The target was a restriction endonuclease from Cytophagales.

Target sequence: MLAETRSKISYEDVLANVIENIKKQGYENIRADLSDYEAPHQLTGKTNDINFTPDVTAEKNEGKAYFEISTKMDQPNELINKWKLLEMLAQMKNGKFQIFVPHGHMKFTQELIKDHNINAELVKL

Starting minibinder sequence: MSEEEREKYIKKQARKWALLAYVFLNQEGIPIPFNKLLSAFYEGFSKYGVEGFLKKLEEASKKSPKLYKLFKRFMKFSKKIMEEEQ

All structures and binding effects described here were predicted by computation, and none was measured.

The first trial changed Q to N at position 86, and the variant ranked about level with the starting design. Q86, at the binder's C-terminus, had made no lasting contact with the target, and the shorter asparagine only grazed target K93. Exchanging one amide for another so far out apparently mattered little, and the starting design remained the running best.

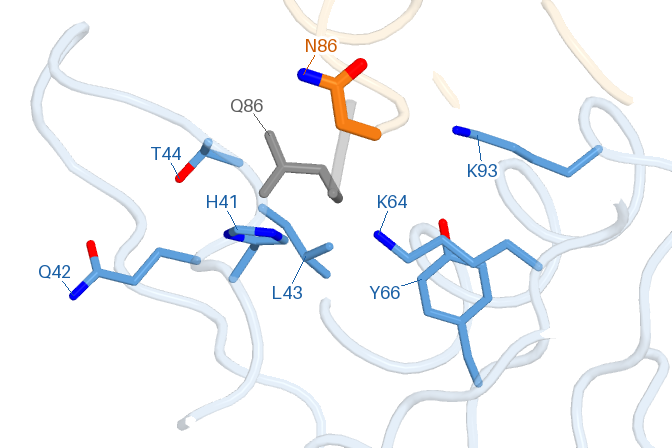
Q to N at position 86 near target K64, Y66 and K93, with the old side chain in gray, the new one in orange and target residues in blue. Throughout, dashed lines are the polar contacts of just the one model drawn; only those that persist from model to model count as bonds in the text.

Trial 2 combined F to I at position 24, I to W at position 81 and E to K at position 84. It ranked far lower. Of the original binder residues, I81 had rested against target L85, E84 had brushed target T44, and F24 had lacked a regular partner. The variant could not be placed reliably on the target. Tryptophan may have been too bulky beside target L85, but its effect could not be separated from those of the other mutations.

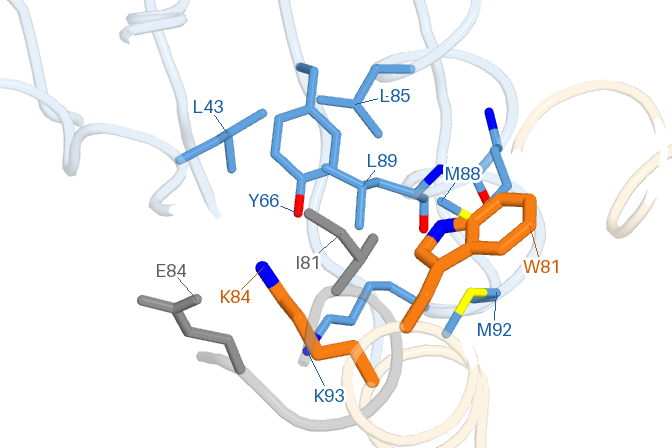
I to W at position 81 and E to K at position 84, overlaid on the earlier design's pose near target L43, L85, M88 and K93.

Y to L at position 22, in trial 3, was expected to reduce affinity sharply. Y22, on the binder's first helix, had lain against target K84, and with leucine no dependable binding arrangement emerged. An aromatic ring offers a broad face to the hydrocarbon stem of a lysine, which a shorter, branched side chain probably could not reproduce.

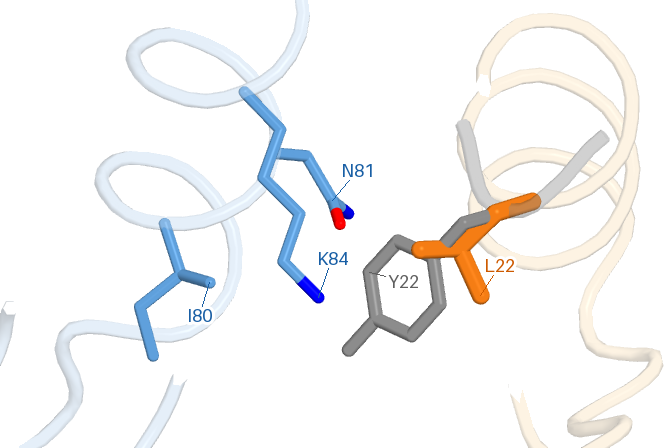
Y to L at position 22, beside target I80, N81 and K84.

In trial 4, L to K at position 19 ranked far below the running best. Binder L19 had nestled among K84, E87 and M88 on a target helix, whereas the lysine variant had no well-defined position on the target. Although target E87 might seem to invite a positive charge, this spot appeared to call for nonpolar contact with the methionine and the carbon stems of its charged neighbours.

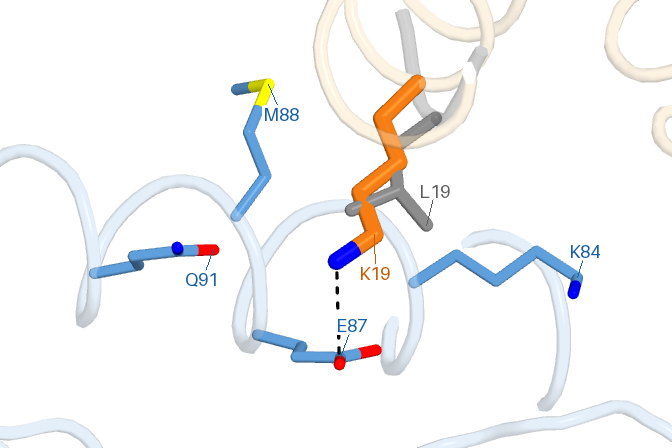
L to K at position 19, facing target K84, E87, M88 and Q91.

Trial 5 changed F to H at position 77, in the binder's fourth helix, and ranked lower. F77 had made only glancing contact with target I50, yet the predicted complex became uncertain without it. So slight a contact did not explain the loss. The more polar histidine may have supported the binder's own helical packing less well.

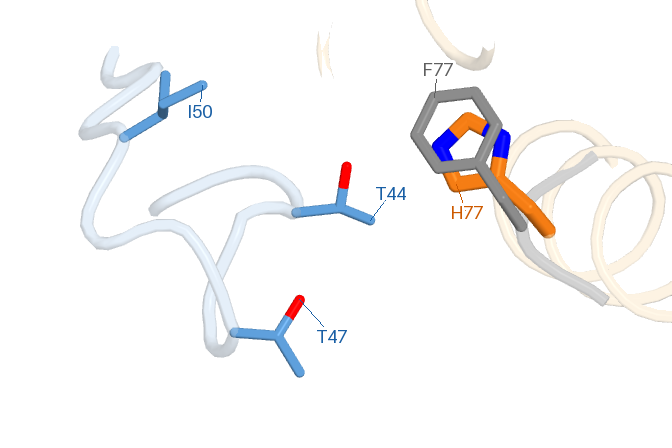
F to H at position 77, with target T44, T47 and I50.

Trial 6 brought together K to S at position 12, N to S at position 26 and N to D at position 35, a set expected to reduce affinity greatly. Binder K12 had leaned on target Q91, binder N26 had met target N81, and binder N35 had formed a hydrogen bond with target N117. The serines shortened two side chains, while aspartate replaced a hydrogen-bond donor with a negative charge. No trustworthy complex was obtained, and the loss could not be assigned to any single mutation.

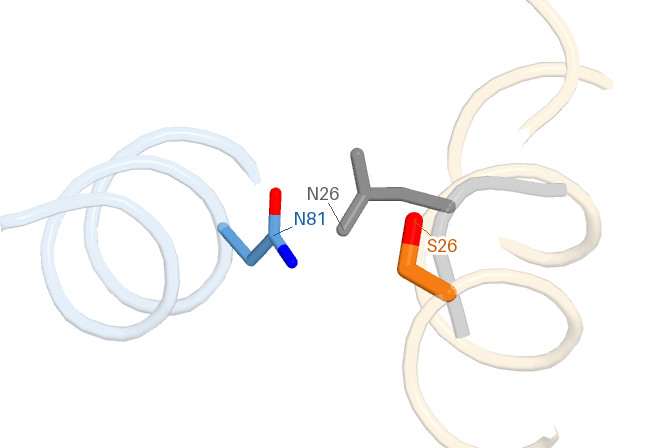
N to S at position 26, next to target N81.

With M to Y at position 82, trial 7 left the ranking essentially unchanged. Tyrosine lay against target M92 as methionine had, and binder E85 picked up a contact with target K93. The site seemed to accept either large side chain without favoring the ring, and the mutation was not carried forward.

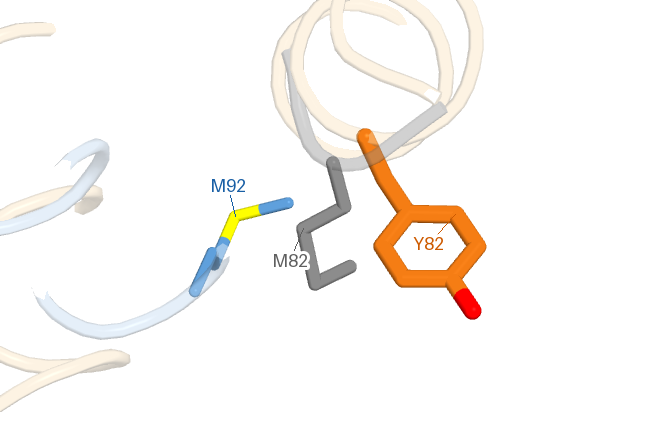
M to Y at position 82, alongside target M92.

Trial 8 changed Q to L at position 27 and ranked higher, becoming the running best. Both side chains contacted I50 in a target loop, but leucine presented a wholly nonpolar surface, plausibly a better match for isoleucine than an amide that prefers water or a hydrogen-bond partner. Contacts also appeared between binder V23 and target N81 and between binder I81 and target T44, suggesting that the surrounding interface had settled a little differently.

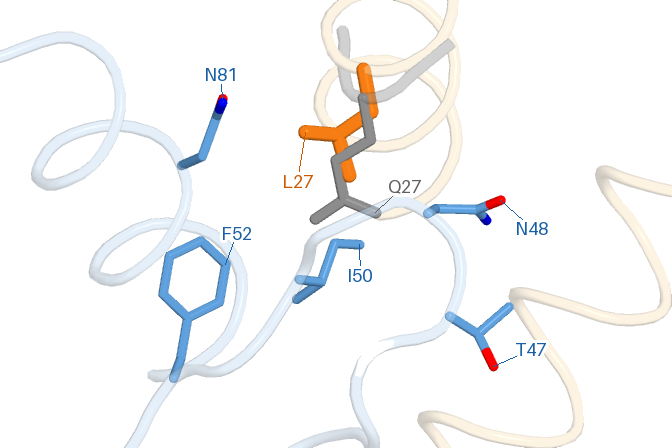
Q to L at position 27, near target N48, I50, F52 and N81.

In trial 9, L to F at position 20 ranked far below the new running best. Binder L20 had sat against target M88, and the phenylalanine variant could not be positioned with any certainty. Since both residues are hydrophobic, size and shape were the likely difficulty: a rigid ring may not have fitted the space that leucine occupied.

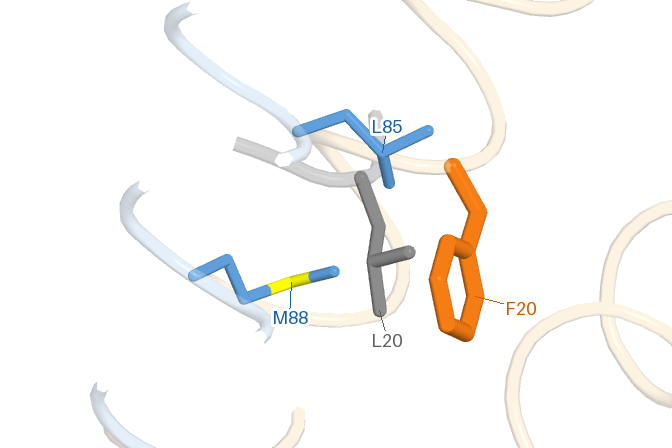
L to F at position 20, opposite target L85 and M88.

A large reduction in affinity was expected from trial 10's mutation, R to Q at position 15. Binder R15 had formed a salt bridge with target E87 and hydrogen bonds with both the side chain and the backbone of target N117. Glutamine can donate hydrogen bonds, but it is shorter and uncharged, and probably could not span these partners. The variant's binding arrangement was left unresolved.

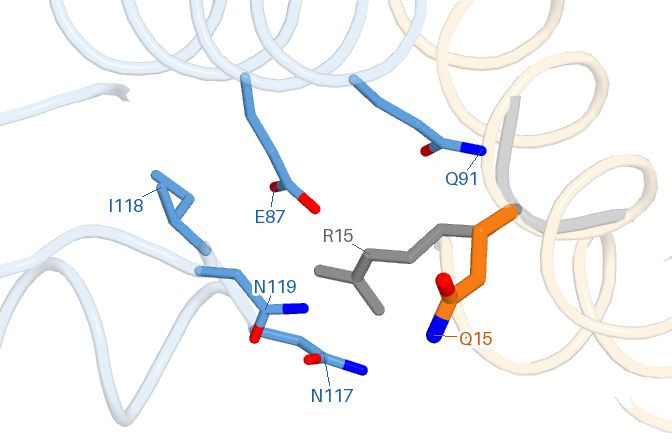
R to Q at position 15, overlaid on the earlier design's pose near target E87, N117 and N119.

Trial 11 changed R to Y at position 15 and also ranked far lower, with no reliable placement on the target. Tyrosine supplied bulk and a hydroxyl group but no positive charge for target E87. Together with the glutamine result, this suggested that the site depended on arginine's combination of reach, charge and multiple hydrogen-bond donors.

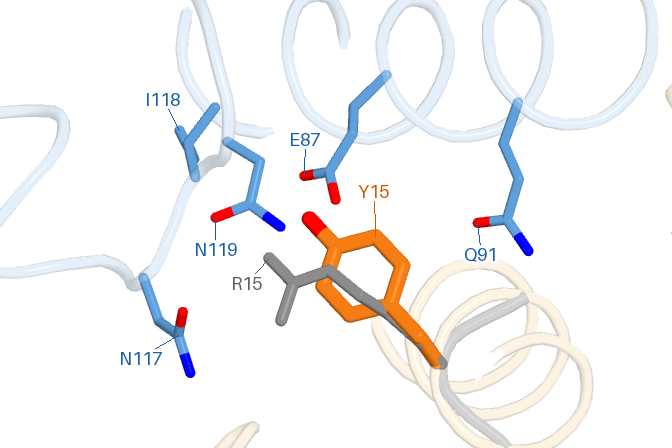
R to Y at position 15, superimposed on the earlier design's pose beside target E87, N117 and N119.

F to N at position 34, in trial 12, ranked far beneath the running best. F34, on the binder's second helix, had rested against target N117. An asparagine could in principle pair with that amide, but no convincing complex was predicted. Removing the ring probably cost a packing surface, and perhaps some support within the binder as well.

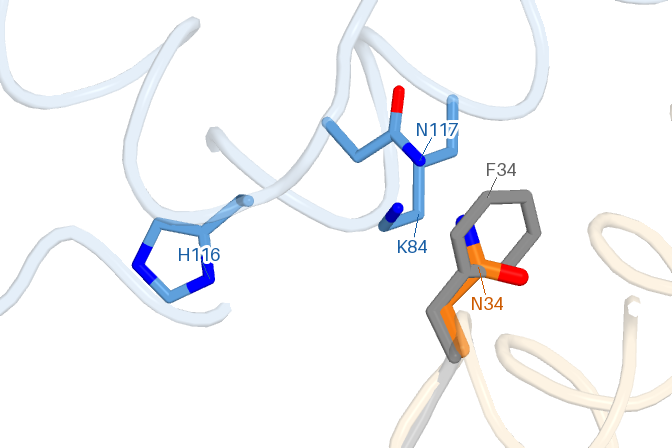
F to N at position 34, overlaid on the earlier design's pose near target K84, H116 and N117.

Trial 13 changed F to Y at position 77 and was expected to reduce affinity substantially. In the running best, F77 had only skimmed target N48 and L85, and the variant's placement was too uncertain to interpret. Again the contacts offered little explanation. Histidine and tyrosine both add polarity to an aromatic side chain, so this position may have needed a purely nonpolar ring.

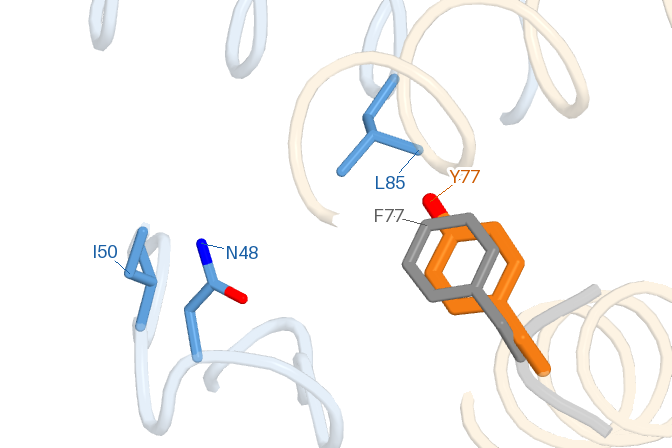
F to Y at position 77, with target N48, I50 and L85.

In trial 14, F to Y at position 34 ranked far lower. The ring that had met target N117 was retained, yet the binder no longer took up a dependable position. The added hydroxyl may have been crowded, or buried without a partner. As with asparagine, a more polar residue seemed poorly suited here, even next to a polar target residue.

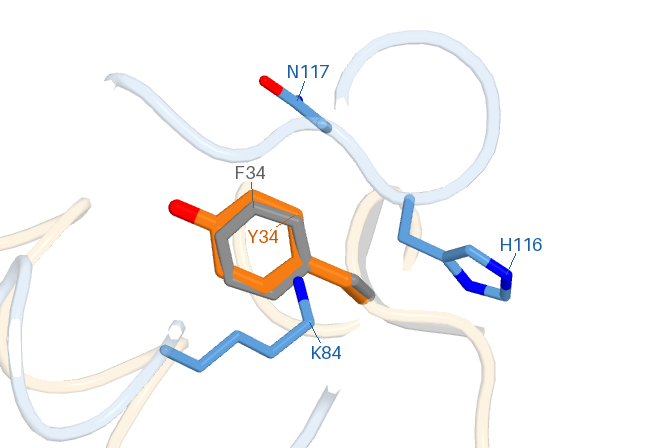
F to Y at position 34, superimposed on the earlier design's pose beside target K84, H116 and N117.

Trial 15 changed K to I at position 16 and was expected to enhance affinity greatly. Binder K16 had lain across target M88 and M92, and isoleucine kept both contacts while adding target Q91. The methionines formed a nonpolar patch, which isoleucine could presumably cover without the cost of drawing a charged group away from water. One helical turn away, binder K12 lost the hydrogen bond from its own backbone to target Q91 but gained bonds to the backbone of target Q91 and to target N94. This variant, carrying I16 and L27, became the running best.

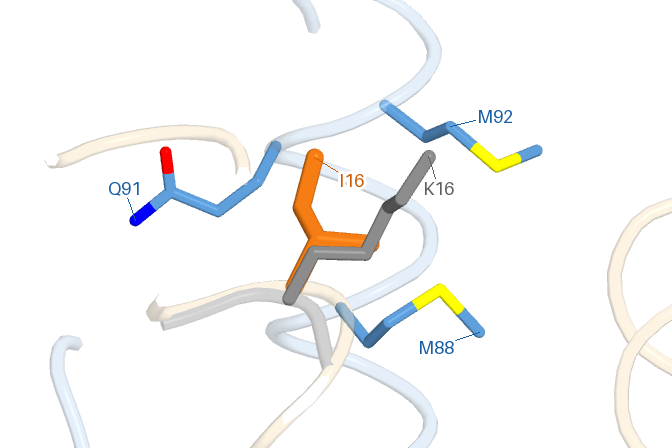
K to I at position 16, facing target M88, Q91 and M92.

V to M at position 23, in trial 16, ranked far below that design. Valine had fitted against target N81 and L85, whereas methionine contacted target L85 and M88. Binder I16 meanwhile lost its contact with target M88, and binder L19 lost its contact with target E87. The longer side chain appeared to intrude on its neighbours' packing. New contacts from binder L27 to target D49 and from binder E85 to target K93 did not compensate.

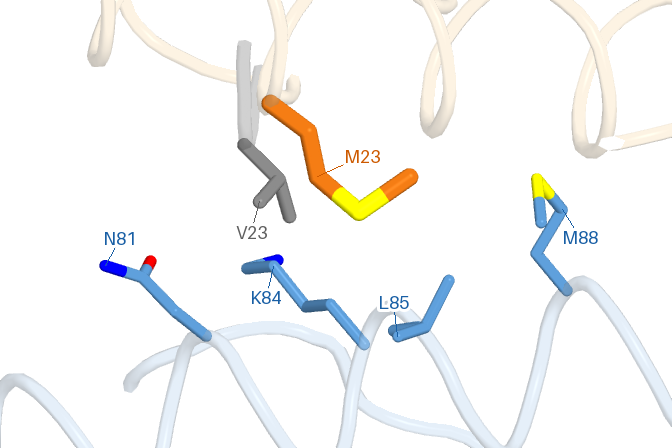
V to M at position 23, among target N81, K84, L85 and M88.

Trial 17 changed Q to E at position 13 and ranked on a par with the running best. Although this position lay on the binder's first helix, neither residue engaged the target consistently, which probably explained why the added charge made so little difference. Q13 was retained.

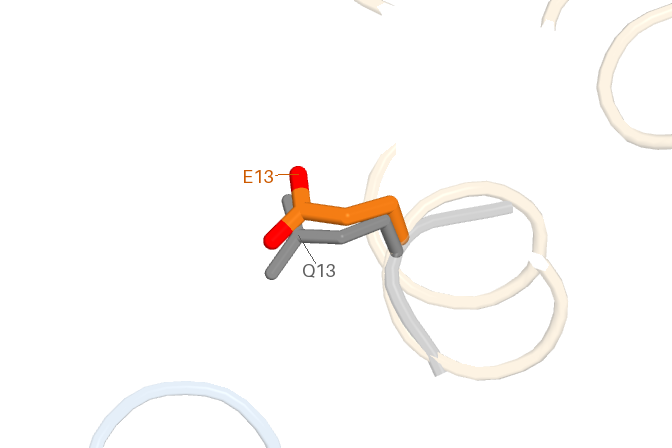
Q to E at position 13, with no target residue close enough to be drawn.

Trial 18 combined I to L at position 16, V to I at position 23 and I to K at position 81, and it ranked far lower. All three binder positions had touched nonpolar parts of the target, with I81 lying against target L43, L85 and M88. The variant yielded no credible complex. Placing a lysine in that hydrophobic cluster was a plausible cause, although the subtler changes of shape at positions 16 and 23 could also have contributed.

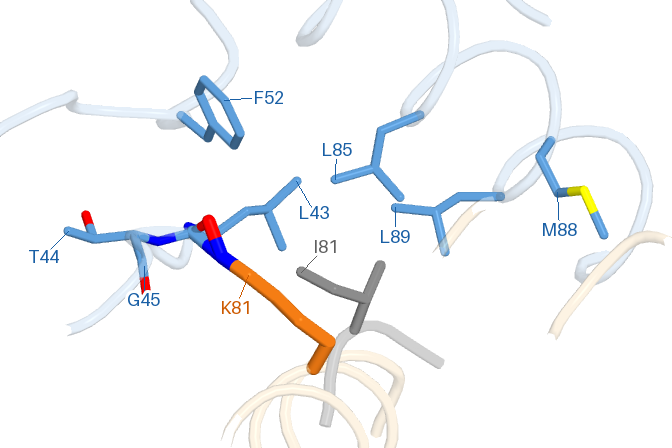
I to K at position 81, near target L43, L85, M88 and L89.

Trial 19 combined N to S at position 26, K to E at position 80 and E to S at position 84. It ranked higher, and all three mutations entered the running best. Binder K80 had leaned on target T44, whereas E80 lay along target G45 and K46 and formed hydrogen bonds with the backbone of target K46 and T47 and with the T47 side chain. A carboxylate is well suited to accepting such bonds from a loop. At binder position 84, serine gave up glutamate's salt bridge with target K93 but contacted target L43 and hydrogen-bonded to the backbone of target T44. Binder S26, like the asparagine before it, only brushed target N81. Elsewhere, binder R15, V23 and F24 gained contacts with target N119, K84 and N48, respectively. Closer engagement of the loop was a reasonable explanation, though no mutation was tested alone. The presence of S26 here also hinted that the loss in trial 6 owed more to the mutations at positions 12 or 35.

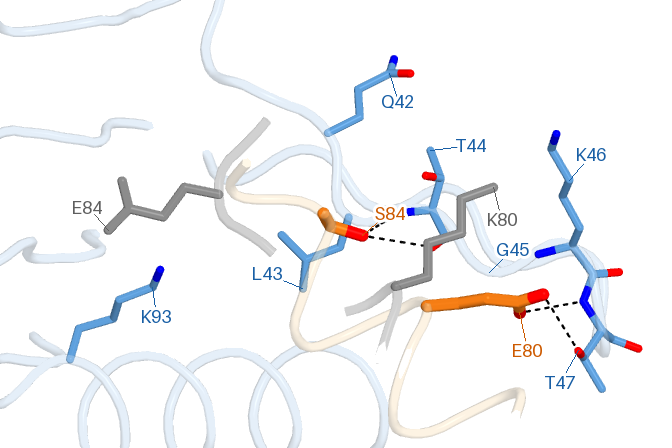
K to E at position 80 and E to S at position 84, with target residues Q42 to T47 and K93.

The design from trial 19 was the best overall and ranked far higher than the start. It carried K to I at position 16, N to S at position 26, Q to L at position 27, K to E at position 80 and E to S at position 84, and its interface was predicted with confidence.

Final minibinder sequence: MSEEEREKYIKKQARIWALLAYVFLSLEGIPIPFNKLLSAFYEGFSKYGVEGFLKKLEEASKKSPKLYKLFKRFMKFSKEIMESEQ

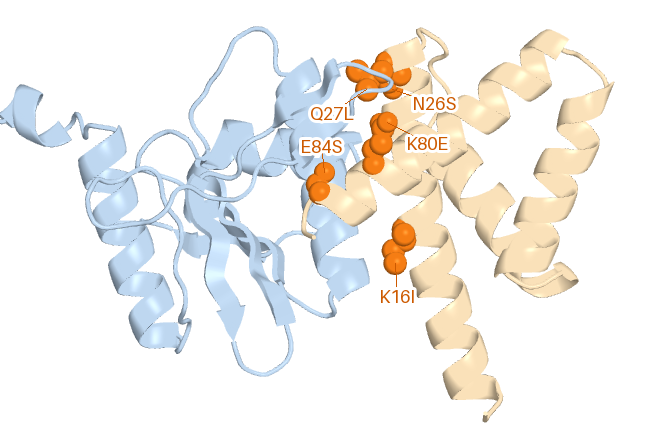
The whole final complex, with the target in pale blue, the binder in pale orange and the side chains that differ from the start as orange spheres.

Against this target, the predictions favored a closely fitted nonpolar face on the binder's first helix, laid along the target helix bearing K84, L85, M88 and M92. Binder I16, L19, L20 and V23 formed that face, with aromatic Y22 against target K84 and L27 reaching target I50. On the binder's fourth helix, I81 and M82 extended the nonpolar contact, and position 82 also tolerated tyrosine. Phenylalanine was preferred at binder positions 34 and 77 over each of the more polar replacements tried.

Around this core, the predictions favored specific polar partners. Binder position 15 called for arginine, linking target E87 to target N117 and N119. The best design also kept binder K12 bonded to target Q91 and N94, and binder N35 bonded to target N117, while its E80 and S84 bonded to the backbone of the target's T44 to T47 segment. The evidence for those four binder positions came only from combined mutations.

The predictions disfavored lysine against the hydrophobic patch, larger side chains at binder positions 20 and 23, loss of the ring at position 22, and added polarity at positions 34 and 77. Conservative mutations at binder positions 13 and 86, which scarcely met the target, were expected to leave affinity about where it was.